# Antibody side chains against an aminotransferase's helices

A lysine on one of the target's helices meets two antibody residues at once in the starting model, pairing its charge with a glutamate and lying against a tyrosine. The target is an aminotransferase class I/class II large domain-containing protein from a Verrucomicrobiota bacterium, and the binder is an antibody Fv. All structures and binding effects here are computed rather than measured.

Target sequence, possibly a single domain: MRNLPFYRANFKEIIRLREQVASALASVGFVVLPSQTNFLLVKPPRLVARTWQRKLREHNVLVRWFSDSRVKDYLRITIGSEKEMGALMRTVKAILKR

Starting antibody: VH: QVQLQESGPGLVAPSQSLSITCTVSGFSLTSYSVNWVRQPPGKGLEWLGMIREDGSTNYNSALKSRLSISKDNSKSQVFLKMNSLHTDDTARYYCARFDYNSGFYWGQGTTLTVSS VL: DIVLTQSPASLSASVGETVTITCRASGNVWELLAWYQQKQGKSPQLLVYYADNLEDGVPSRFSGSGSGTQYSLKINSLQPEDFGSYYCQHYDSKSVTFGGGTKLEIK

Structure prediction before any mutation:
């Protein structure tokens, strides 16, 4: 019983952060698929997804890209801490500045 | 060159409806979203709503029941309609293009006075 | 919904002074925050986007900063053309919010 409110708070925080990150990415041109998981599937703007993965990796932001033709235009982004999502968003802004 | 120009009726009676047209040039409505913002005399900026590339919309929740935004891509026009006008709706009305790298690029605005 | 609280609401300053305007968000805005200048009778014009990126053509005496919920616009060495109103703005995929504005007047 006592641990249930703690676990509910953690799930609520993940959901809150997921919704905020999804909205932030969409506001800068990503197509963000609806999610009920701890990750987002996103189609990035301007550059192909594989190039985005490489540029993000160069800034120590790790996301997944898949070569499968059904999803090759997308990145998988796991919802981490608020600090990690902040680093993601700052790196996204830096890539889009160019 | 990107331009947005608003045109509207200028003066409208209370309880009537407002219709303002935003005519755009230098960009395609299929590539950028357009937002509507108003500014009452001597006051700040209030966002009214947006229409996206695909025609979907979002509205200021406080005004949603009275607002409708639509567009005609082939005519490069965006339309704002607001029903049940009050004198508090007196303001300068702007349309603005949203761009990921520069936020809003604003039209000149058009003044609406709501008075009997 | 995000609320932006801008301060001060007004200030007077002399040409040559440096001023700072602040914008506090009610929640994390992920540096998706812009600053606009509006001269009397004119449309707003963009100064800064993504919290700290200066728009092309804006003088380098303008700078933006901040993260999370706290953001600032700094104007170094004020010029006569800098007097007017300033607004911060946050946008996301569903909505846009403006700060209440700051009126900058010549002393």
């Amino acid at each position: 019983m006592r641990n249930l409110p703690f676990y509910r708070a953690n799930f609520k925080e993940i959901i809150r952060l997921r919704e905020q990150v999804a909205s932030a990415l969409a506001s800068v041109g990503f197509v963000v698929l609806p999610s009920q998981t701890n990750f987002l599937l996103v189609k990035p703007p301007r550059l192909v997804a594989r190039t985005w993965q490489r540029k993000l990796r160069e800034h120590n932001v790790l996301v997944r890209w898949f070569s499968d033709s059904r999803v090759k235009d997308y990145l998988r982004i796991t919802i981490g801490s608020e600090k990690e999502m902040g680093a993601l968003m700052r790196t996204v802004k830096a890539i889009l500045k160019r | 060159q990107v331009q947005l120009q608003e045109s509207g009726p200028g003066l409208v009676a209370p309880s009537q409806s407002l219709s303002i047209t935003c005519t755009v040039s230098g960009f395609s409505l299929t590539s950028y979203s357009v937002n509507w913002v108003r500014q009452p005399p001597g006051k700040g900026l209030e966002w009214l709503g947006m229409i996206r590339e695909d025609g979907s919309t979002n509205y200021n929740s406080a005004l949603k029941s009275r607002l409708s935004i639509s567009k005609d891509n082939s005519k490069s026009q965006v339309f704002l309609k607001m029903n049940s006008l009050h004198t508090d709706d007196t303001a300068r009305y702007y349309c603005a293009r949203f761009d990921y790298n520069s936020g809003f690029y604003w039209g000149q605005g058009t003044t609406l006075t709501v008075s009997s | 919904d995000i609320v932006l609280t801008q301060s001060p609401a007004s200030l007077s300053a002399s040409v040559g002074e440096t001023v700072t305007i602040t914008c506090r968000a009610s929640g994390n805005v992920w540096e998706l925050l812009a600053w606009y200048q509006q001269k009397q009778g004119k449309s707003p014009q963009l100064l800064v986007y993504y919290a700290d990126n200066l728009e092309d053509g804006v003088p380098s005496r303008f700078s933006g900063s901040g993260s999370g919920t706290q953001y600032s616009l700094k104007i170094n060495s004020l010029q006569p053309e800098d007097f007017g109103s300033y607004y911060c703005q946050h946008y996301d995929s569903k909505s846009v919010t403006f700060g209440g504005g700051t009126k900058l007047e010549i002393k």

Numbering is sequential along each chain. Antibody residues are marked heavy or light, and all others belong to the target. Each step alters the reference, the best design so far, and changes carry forward only where stated.

## The light-chain loops around Ala24, Ser27 and Val28

What's the likely effect of glutamate in place of light Leu32, which rests against Ala24 and Val28? Likely a large loss in binding. The model finds no reliable placement for the antibody. Glutamate would presumably have to shed water to sit against these nonpolar side chains, which offer its charge nothing in return.

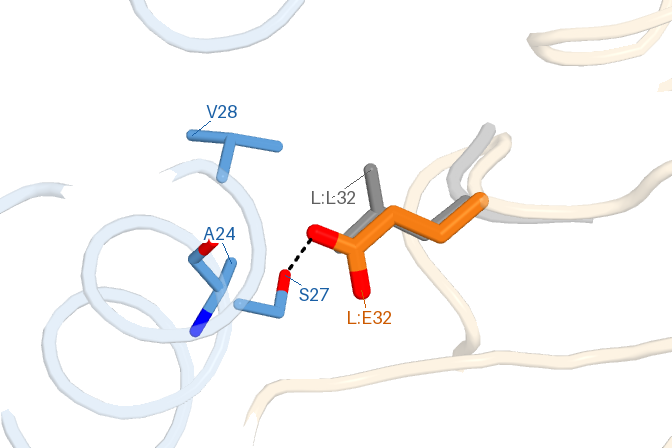
Glutamate (orange) in place of light Leu32 (gray), with target Ala24, Ser27 and Val28 in blue. Here and below, any dashes link polar atoms that lie close in one sampled model; the text goes by what most predictions agree on, which may be fewer bonds.

Light Asn28 hydrogen-bonds to Glu82, and the backbone of light Ser93 to Ser23. With serine in place of the first and lysine in place of the second, how does the antibody compare with the reference? It is predicted to bind worse. The shorter serine only grazes Glu82, while the lysine's backbone bonds to Ser27 instead of Ser23. Either change could be responsible.

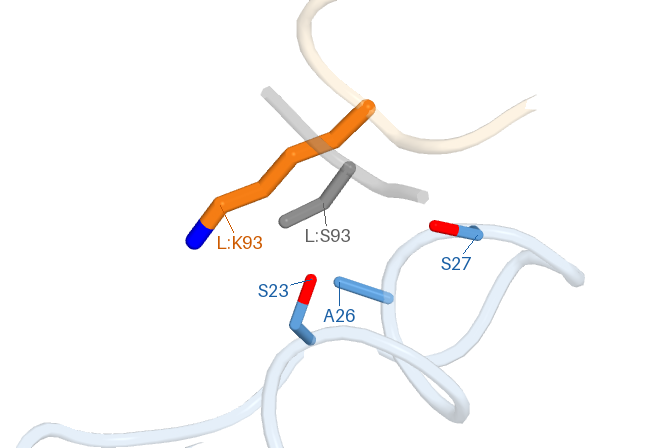
Lysine in place of light Ser93, with target Ser23, Ala26 and Ser27.

Light Tyr50 lies against Val28 and Lys93 and bonds to that lysine through its backbone, while light Leu32 covers Ala24 and Val28. What do glutamine in place of light Tyr50 and threonine in place of light Leu32 do to binding? They weaken it in the model. Glutamine still meets Lys93, but threonine merely brushes Ser27. Neither covers Val28, a plausible cost that cannot be assigned to one change.

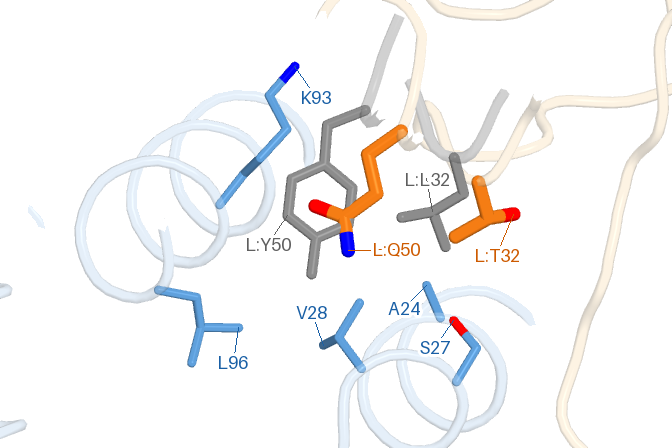
Glutamine in place of light Tyr50 and threonine in place of light Leu32, with target Ala24, Val28 and Lys93.

What is likely to follow from tyrosine in place of light Leu32, the partner of Ala24 and Val28? A large loss in binding is predicted, and no dependable arrangement of the complex emerges. The long, rigid side chain may not fit the space that leucine fills.

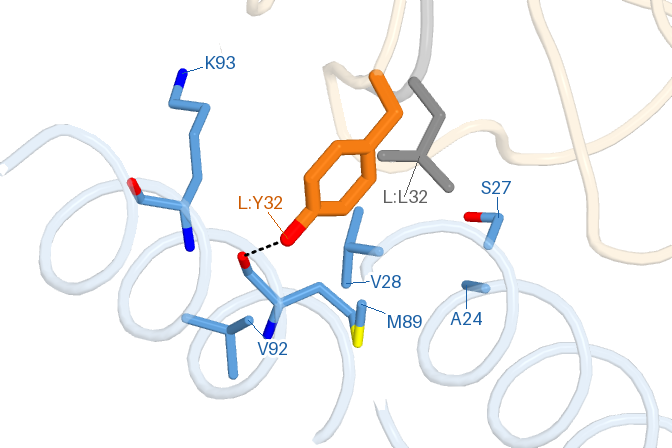
Tyrosine in place of light Leu32, with target Ala24, Val28, Met89 and Lys93.

With serine in place of light Asp92, which only skims Ser23 and Ser27, how does the antibody compare with the reference? It is expected to bind comparably. Serine skims the same pair, and light Ser93 gains a backbone hydrogen bond to Ser27. The negative charge seems to contribute little here.

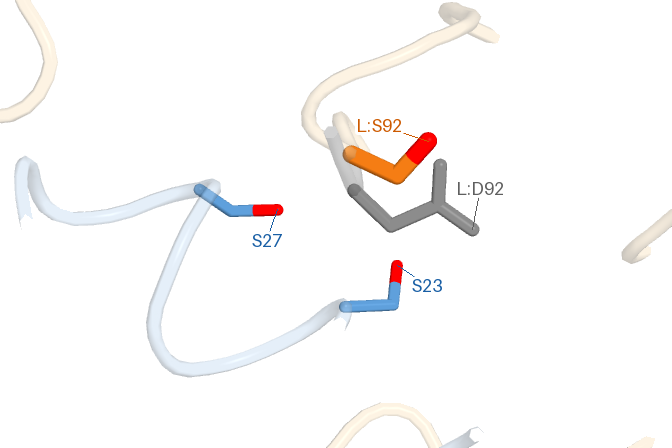
Serine in place of light Asp92, with target Ser23 and Ser27.

Light Leu32 contacts Ala24 and Val28, and the backbone of light Ser93 bonds to Ser23. What do phenylalanine in place of the leucine and arginine in place of the serine do to binding? They greatly weaken predicted binding. Phenylalanine meets Ala24, Ser27 and Val28, while arginine lies along Ala26 and Ser27, its backbone now bonding to Ser27. These contacts do not explain the loss. Added bulk may disturb the fit, but neither change is isolated.

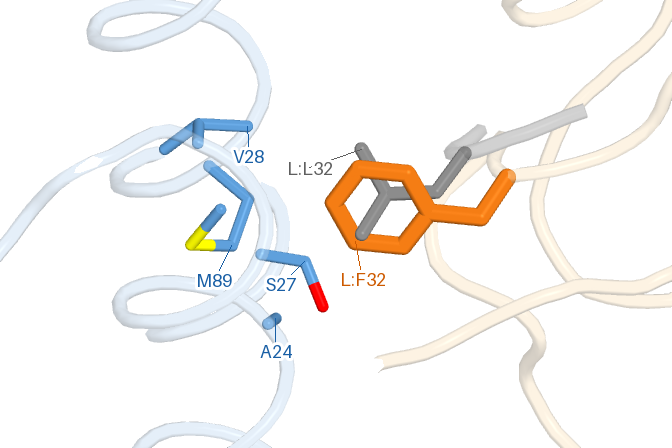
Phenylalanine in place of light Leu32, with target Ala24, Ser27, Val28 and Met89.

What's the likely effect of asparagine in place of light Leu32, opposite Ala24 and Val28? Likely a large drop in binding. Asparagine hydrogen-bonds to Ser27 but gives up both nonpolar contacts. Since it resembles leucine in size and branching, the result suggests that this spot needs hydrophobic character as well as shape.

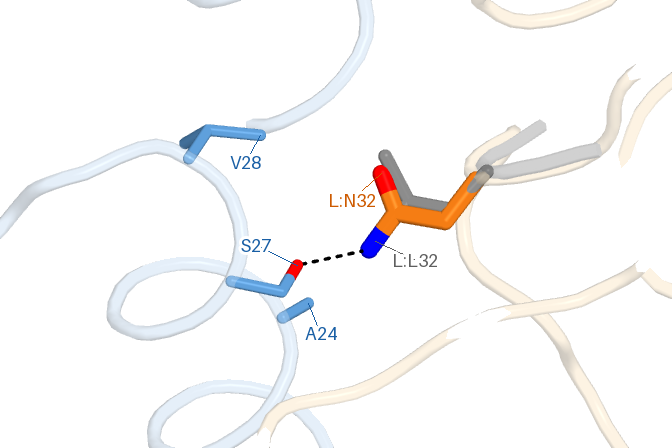
Asparagine in place of light Leu32, with target Ala24, Ser27 and Val28.

## Both chains, from Ser23 across to Lys93

Heavy Asn101 makes glancing contact with Arg46 and Leu96, and light Ser93 bonds through its backbone to Ser23. With glycine in place of the asparagine and alanine in place of the serine, how does the antibody compare? It is predicted to bind better, and both changes enter the reference. Alanine keeps the backbone bond and also nestles against Ser23, while glycine makes no consistent target contact at this stage. The gain could reflect alanine's fit, glycine's backbone freedom, or both.

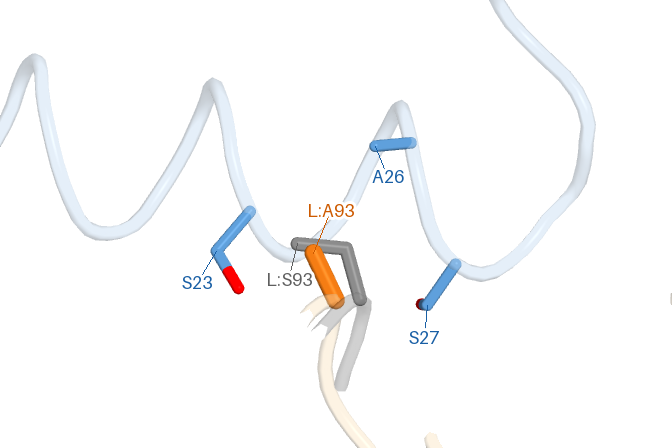
Alanine in place of light Ser93, with target Ser23, Ala26 and Ser27.

Light Asp52 forms a salt bridge with Lys93. What does asparagine in its place do to binding? Nothing notable, as computed binding holds steady, and the reference keeps aspartate. Asparagine hydrogen-bonds to the same lysine, so a neutral partner of equal reach appears sufficient.

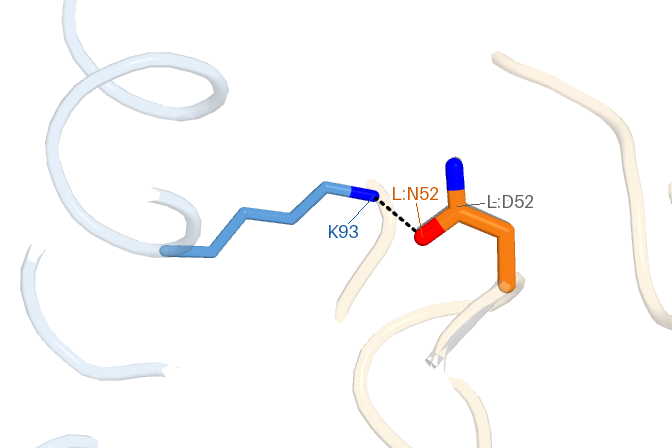
Asparagine in place of light Asp52, with target Lys93.

Light Leu32 sits on Ala24 and Val28, while light Asp92 just reaches Ser23 and Ser27. What's the likely effect of tyrosine in place of the leucine and threonine in place of the aspartate? Likely a severe loss in binding. The model cannot settle on a bound position. Tyrosine alone has a similar effect, so it probably accounts for the result, leaving threonine's role unknown.

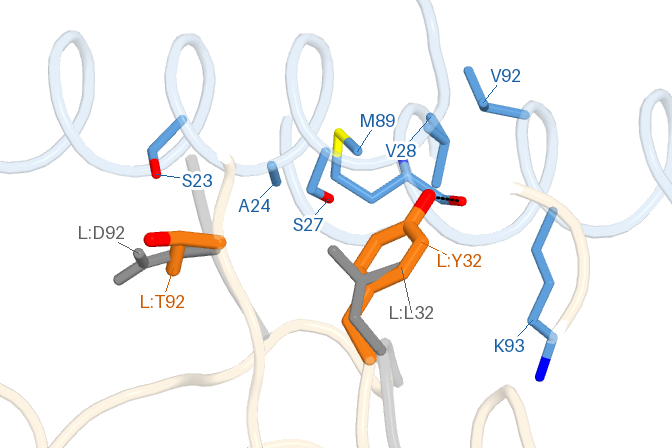
Tyrosine in place of light Leu32 and threonine in place of light Asp92, with target Ser23, Ala24, Ser27 and Val28.

With arginine in place of light Tyr91, which leans on Ser27, how does the antibody compare with the reference? It binds worse in the model. Arginine hydrogen-bonds to the backbone of Ser27, and elsewhere light Tyr49 loses contact with Arg98. A broad ring may support this surface better than a flexible, charged chain.

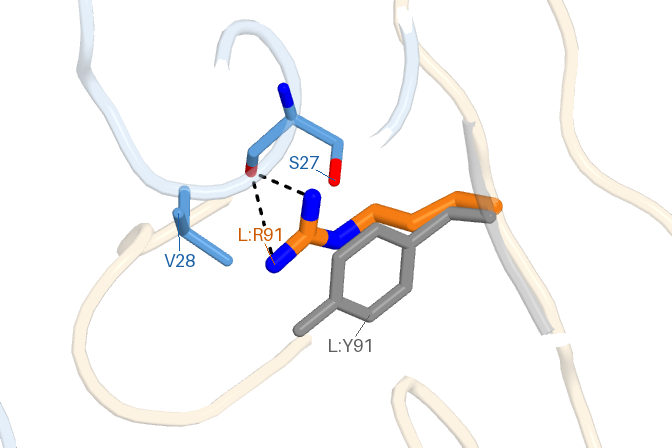
Arginine in place of light Tyr91, with target Ser27 and Val28.

Heavy Tyr100 lies over Val28 and Gly29, where a target helix gives way to a loop. What does glutamine in its place do to binding? Predicted binding stays about level, and tyrosine is retained. Glutamine covers the same residues, suggesting that this contact does not require a ring.

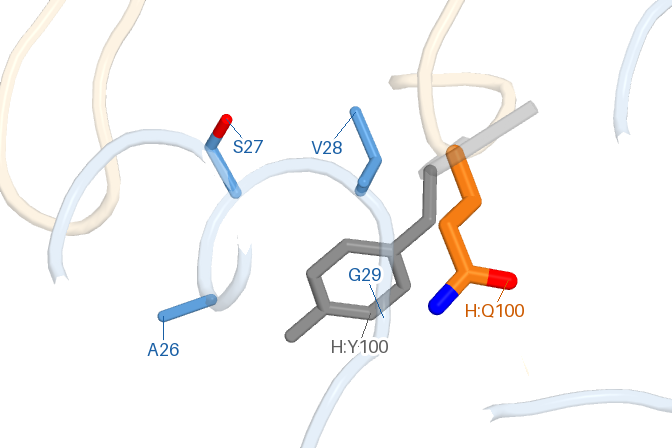
Glutamine in place of heavy Tyr100, with target Ser27, Val28 and Gly29.

## The helix bearing Met89, Arg90 and Lys93

Light Glu31 forms salt bridges with Arg90 and Lys93 in the starting design, and in the current reference simply rests against them. What's the likely effect of tyrosine in its place? Likely a gain in binding, and the change carries forward. Tyrosine lies against Met89, Arg90 and Lys93 and hydrogen-bonds to Arg90, while light Trp30 gains a hydrogen bond to Gln20. Arginine and lysine have long hydrocarbon stems beneath their charges, which may suit a less polar neighbor.

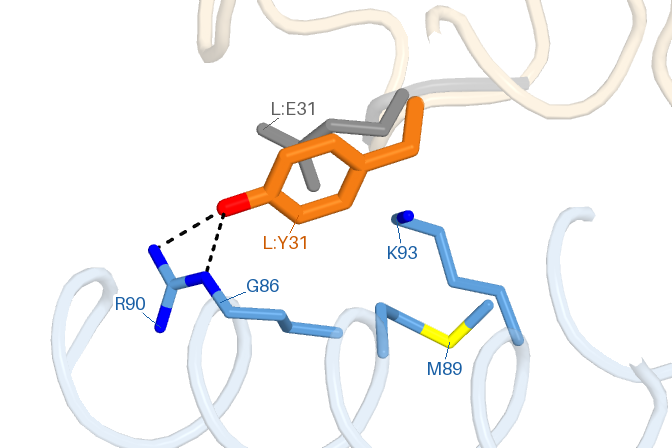
Tyrosine in place of light Glu31, with target Met89, Arg90 and Lys93.

With leucine in place of light Tyr31, which touches Met89, Arg90 and Lys93 and bonds to the arginine, how does the antibody compare? It is predicted to bind better and becomes the reference. Leucine itself contacts only Arg90. However, light Tyr50 gains a hydrogen bond to the backbone of Met89 while losing contact with Leu96, and light Asn53 gains one to Lys93. A smaller hydrophobic side chain may let the neighboring loop settle more favorably.

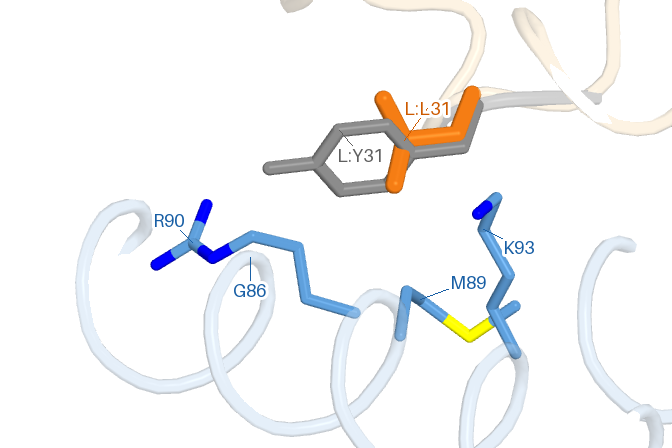
Leucine in place of light Tyr31, with target Met89, Arg90 and Lys93.

What does glutamate in place of light Asp52, the salt-bridge partner of Lys93, do to binding? It is predicted to weaken it. The bridge survives, but light Asn53 loses its bond to Lys93 and light Leu32 loses contact with Val28. Accommodating the extra methylene may shift the interface. Given the result with asparagine, length seems to matter more here than charge.

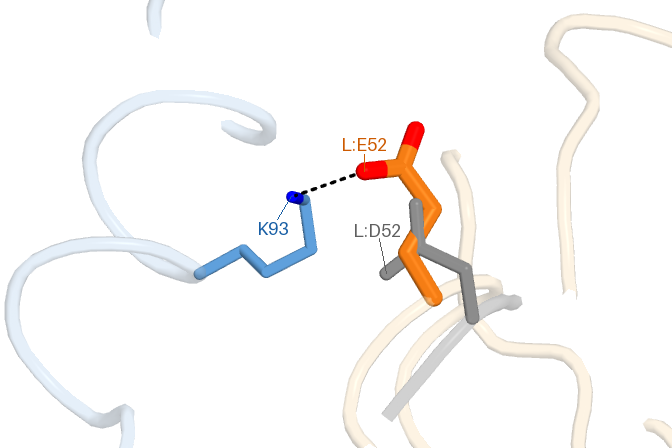
Glutamate in place of light Asp52, with target Lys93.

## The surface around Gln20 and Ser23

What is likely to follow from tyrosine in place of light Asp92, which lightly brushes Ser23 and Ser27? A large loss in binding is expected. Tyrosine presses against Gln20, Ser23 and Ala24 and hydrogen-bonds to the backbone of Gln20, while heavy Tyr105 gains a bond to Arg98. But the backbone bond of light Ala93 moves from Ser23 to Ser27, light Tyr50 loses its bond to Met89, and heavy Gly101 loses a backbone-to-backbone bond with Ser27 that the reference now has. The ring appears to win its contacts by displacing the antibody.

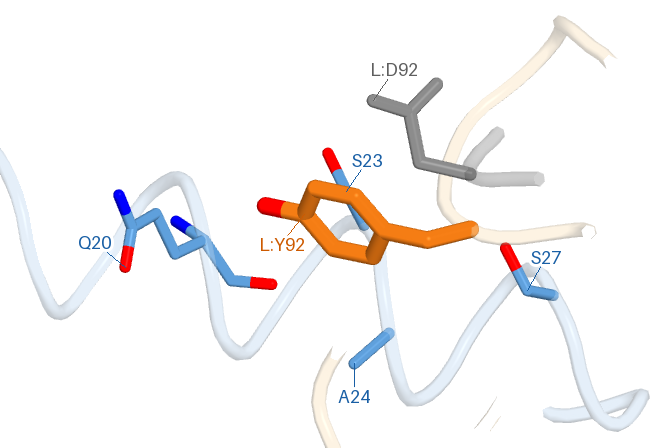
Tyrosine in place of light Asp92, with target Gln20, Ser23, Ala24 and Ser27.

With leucine in place of light Ala93, which touches Ser23 and bonds to it through the backbone, how does the antibody compare? Its modelled binding is similar, so alanine stays. Leucine keeps both interactions and also reaches Ala26. The position evidently has spare room, though filling it seems to add little.

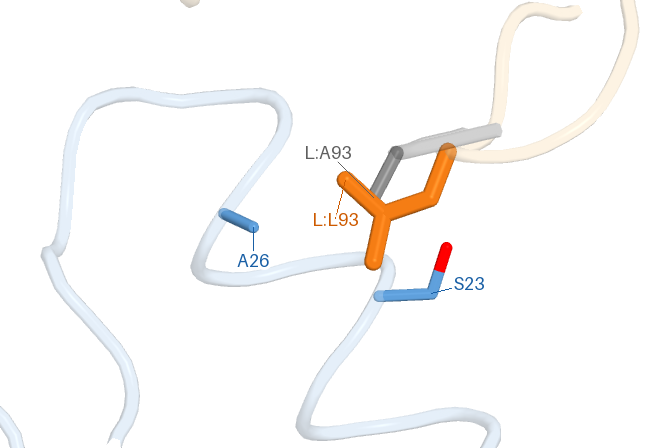
Leucine in place of light Ala93, with target Ser23 and Ala26.

Light Trp30 spans Leu17, Gln20, Ala24, Glu82, Met85, Gly86 and Met89, and hydrogen-bonds to Gln20. What does lysine in its place do to binding? It sharply weakens predicted binding, leaving no trustworthy model of the complex. A narrow, charged chain probably cannot replace the flat indole across this largely nonpolar surface between helices.

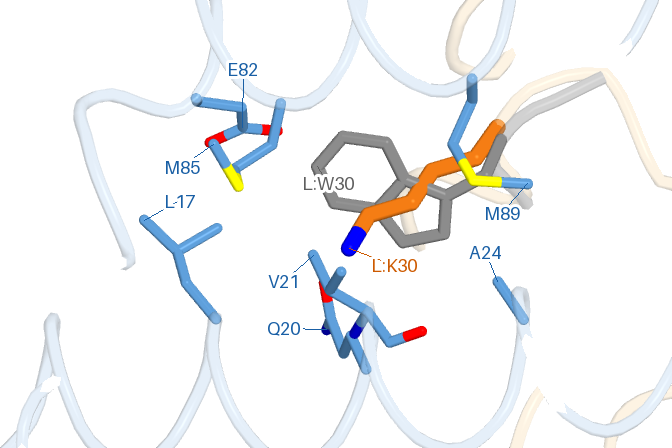
Lysine in place of light Trp30, laid onto the reference's pose, with target Leu17, Gln20, Ala24, Met85 and Met89.

## The whole interface

The best design overall has glycine in place of heavy Asn101, leucine in place of light Glu31 and alanine in place of light Ser93. It is predicted to bind far better than the starting antibody, and its interface is modelled with confidence.

Its sequence: VH: QVQLQESGPGLVAPSQSLSITCTVSGFSLTSYSVNWVRQPPGKGLEWLGMIREDGSTNYNSALKSRLSISKDNSKSQVFLKMNSLHTDDTARYYCARFDYGSGFYWGQGTTLTVSS VL: DIVLTQSPASLSASVGETVTITCRASGNVWLLLAWYQQKQGKSPQLLVYYADNLEDGVPSRFSGSGSGTQYSLKINSLQPEDFGSYYCQHYDAKSVTFGGGTKLEIK

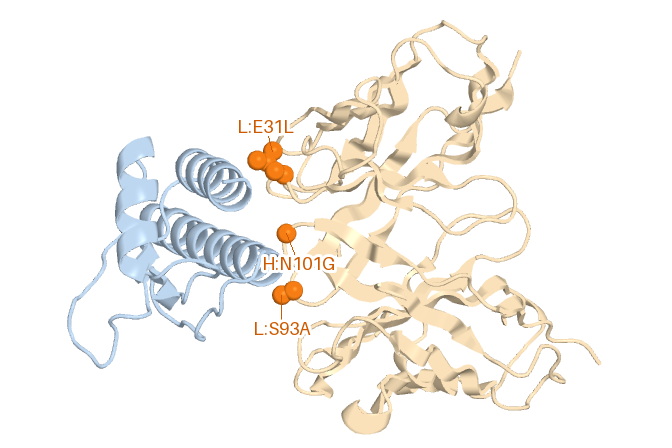
The final complex, with the target pale blue, the antibody pale orange and side chains that differ from the start as orange spheres.

The predictions favor a hydrophobic core, with the broad ring of light Trp30 between the helices and light Leu32 against Ala24 and Val28. Tyrosine is preferred to arginine at light position 91. Light Tyr50 also looks worth keeping, although its replacement is never tested alone.

Beside Arg90, the predictions favor leucine at light position 31 over tyrosine, and tyrosine over glutamate, despite the nearby positive charges. Lys93 is best matched by a short polar partner, aspartate or asparagine, at light position 52. Heavy Gly101 and light Ala93 are favored as a pair. There is latitude for leucine at light position 93, serine at light position 92 and glutamine at heavy position 100.

The predictions argue against lysine at light position 30, polar or aromatic side chains at light position 32, extra length at light position 52 and a bulky ring at light position 92. On this target, they favor side chains that fit without disturbing the contacts around them.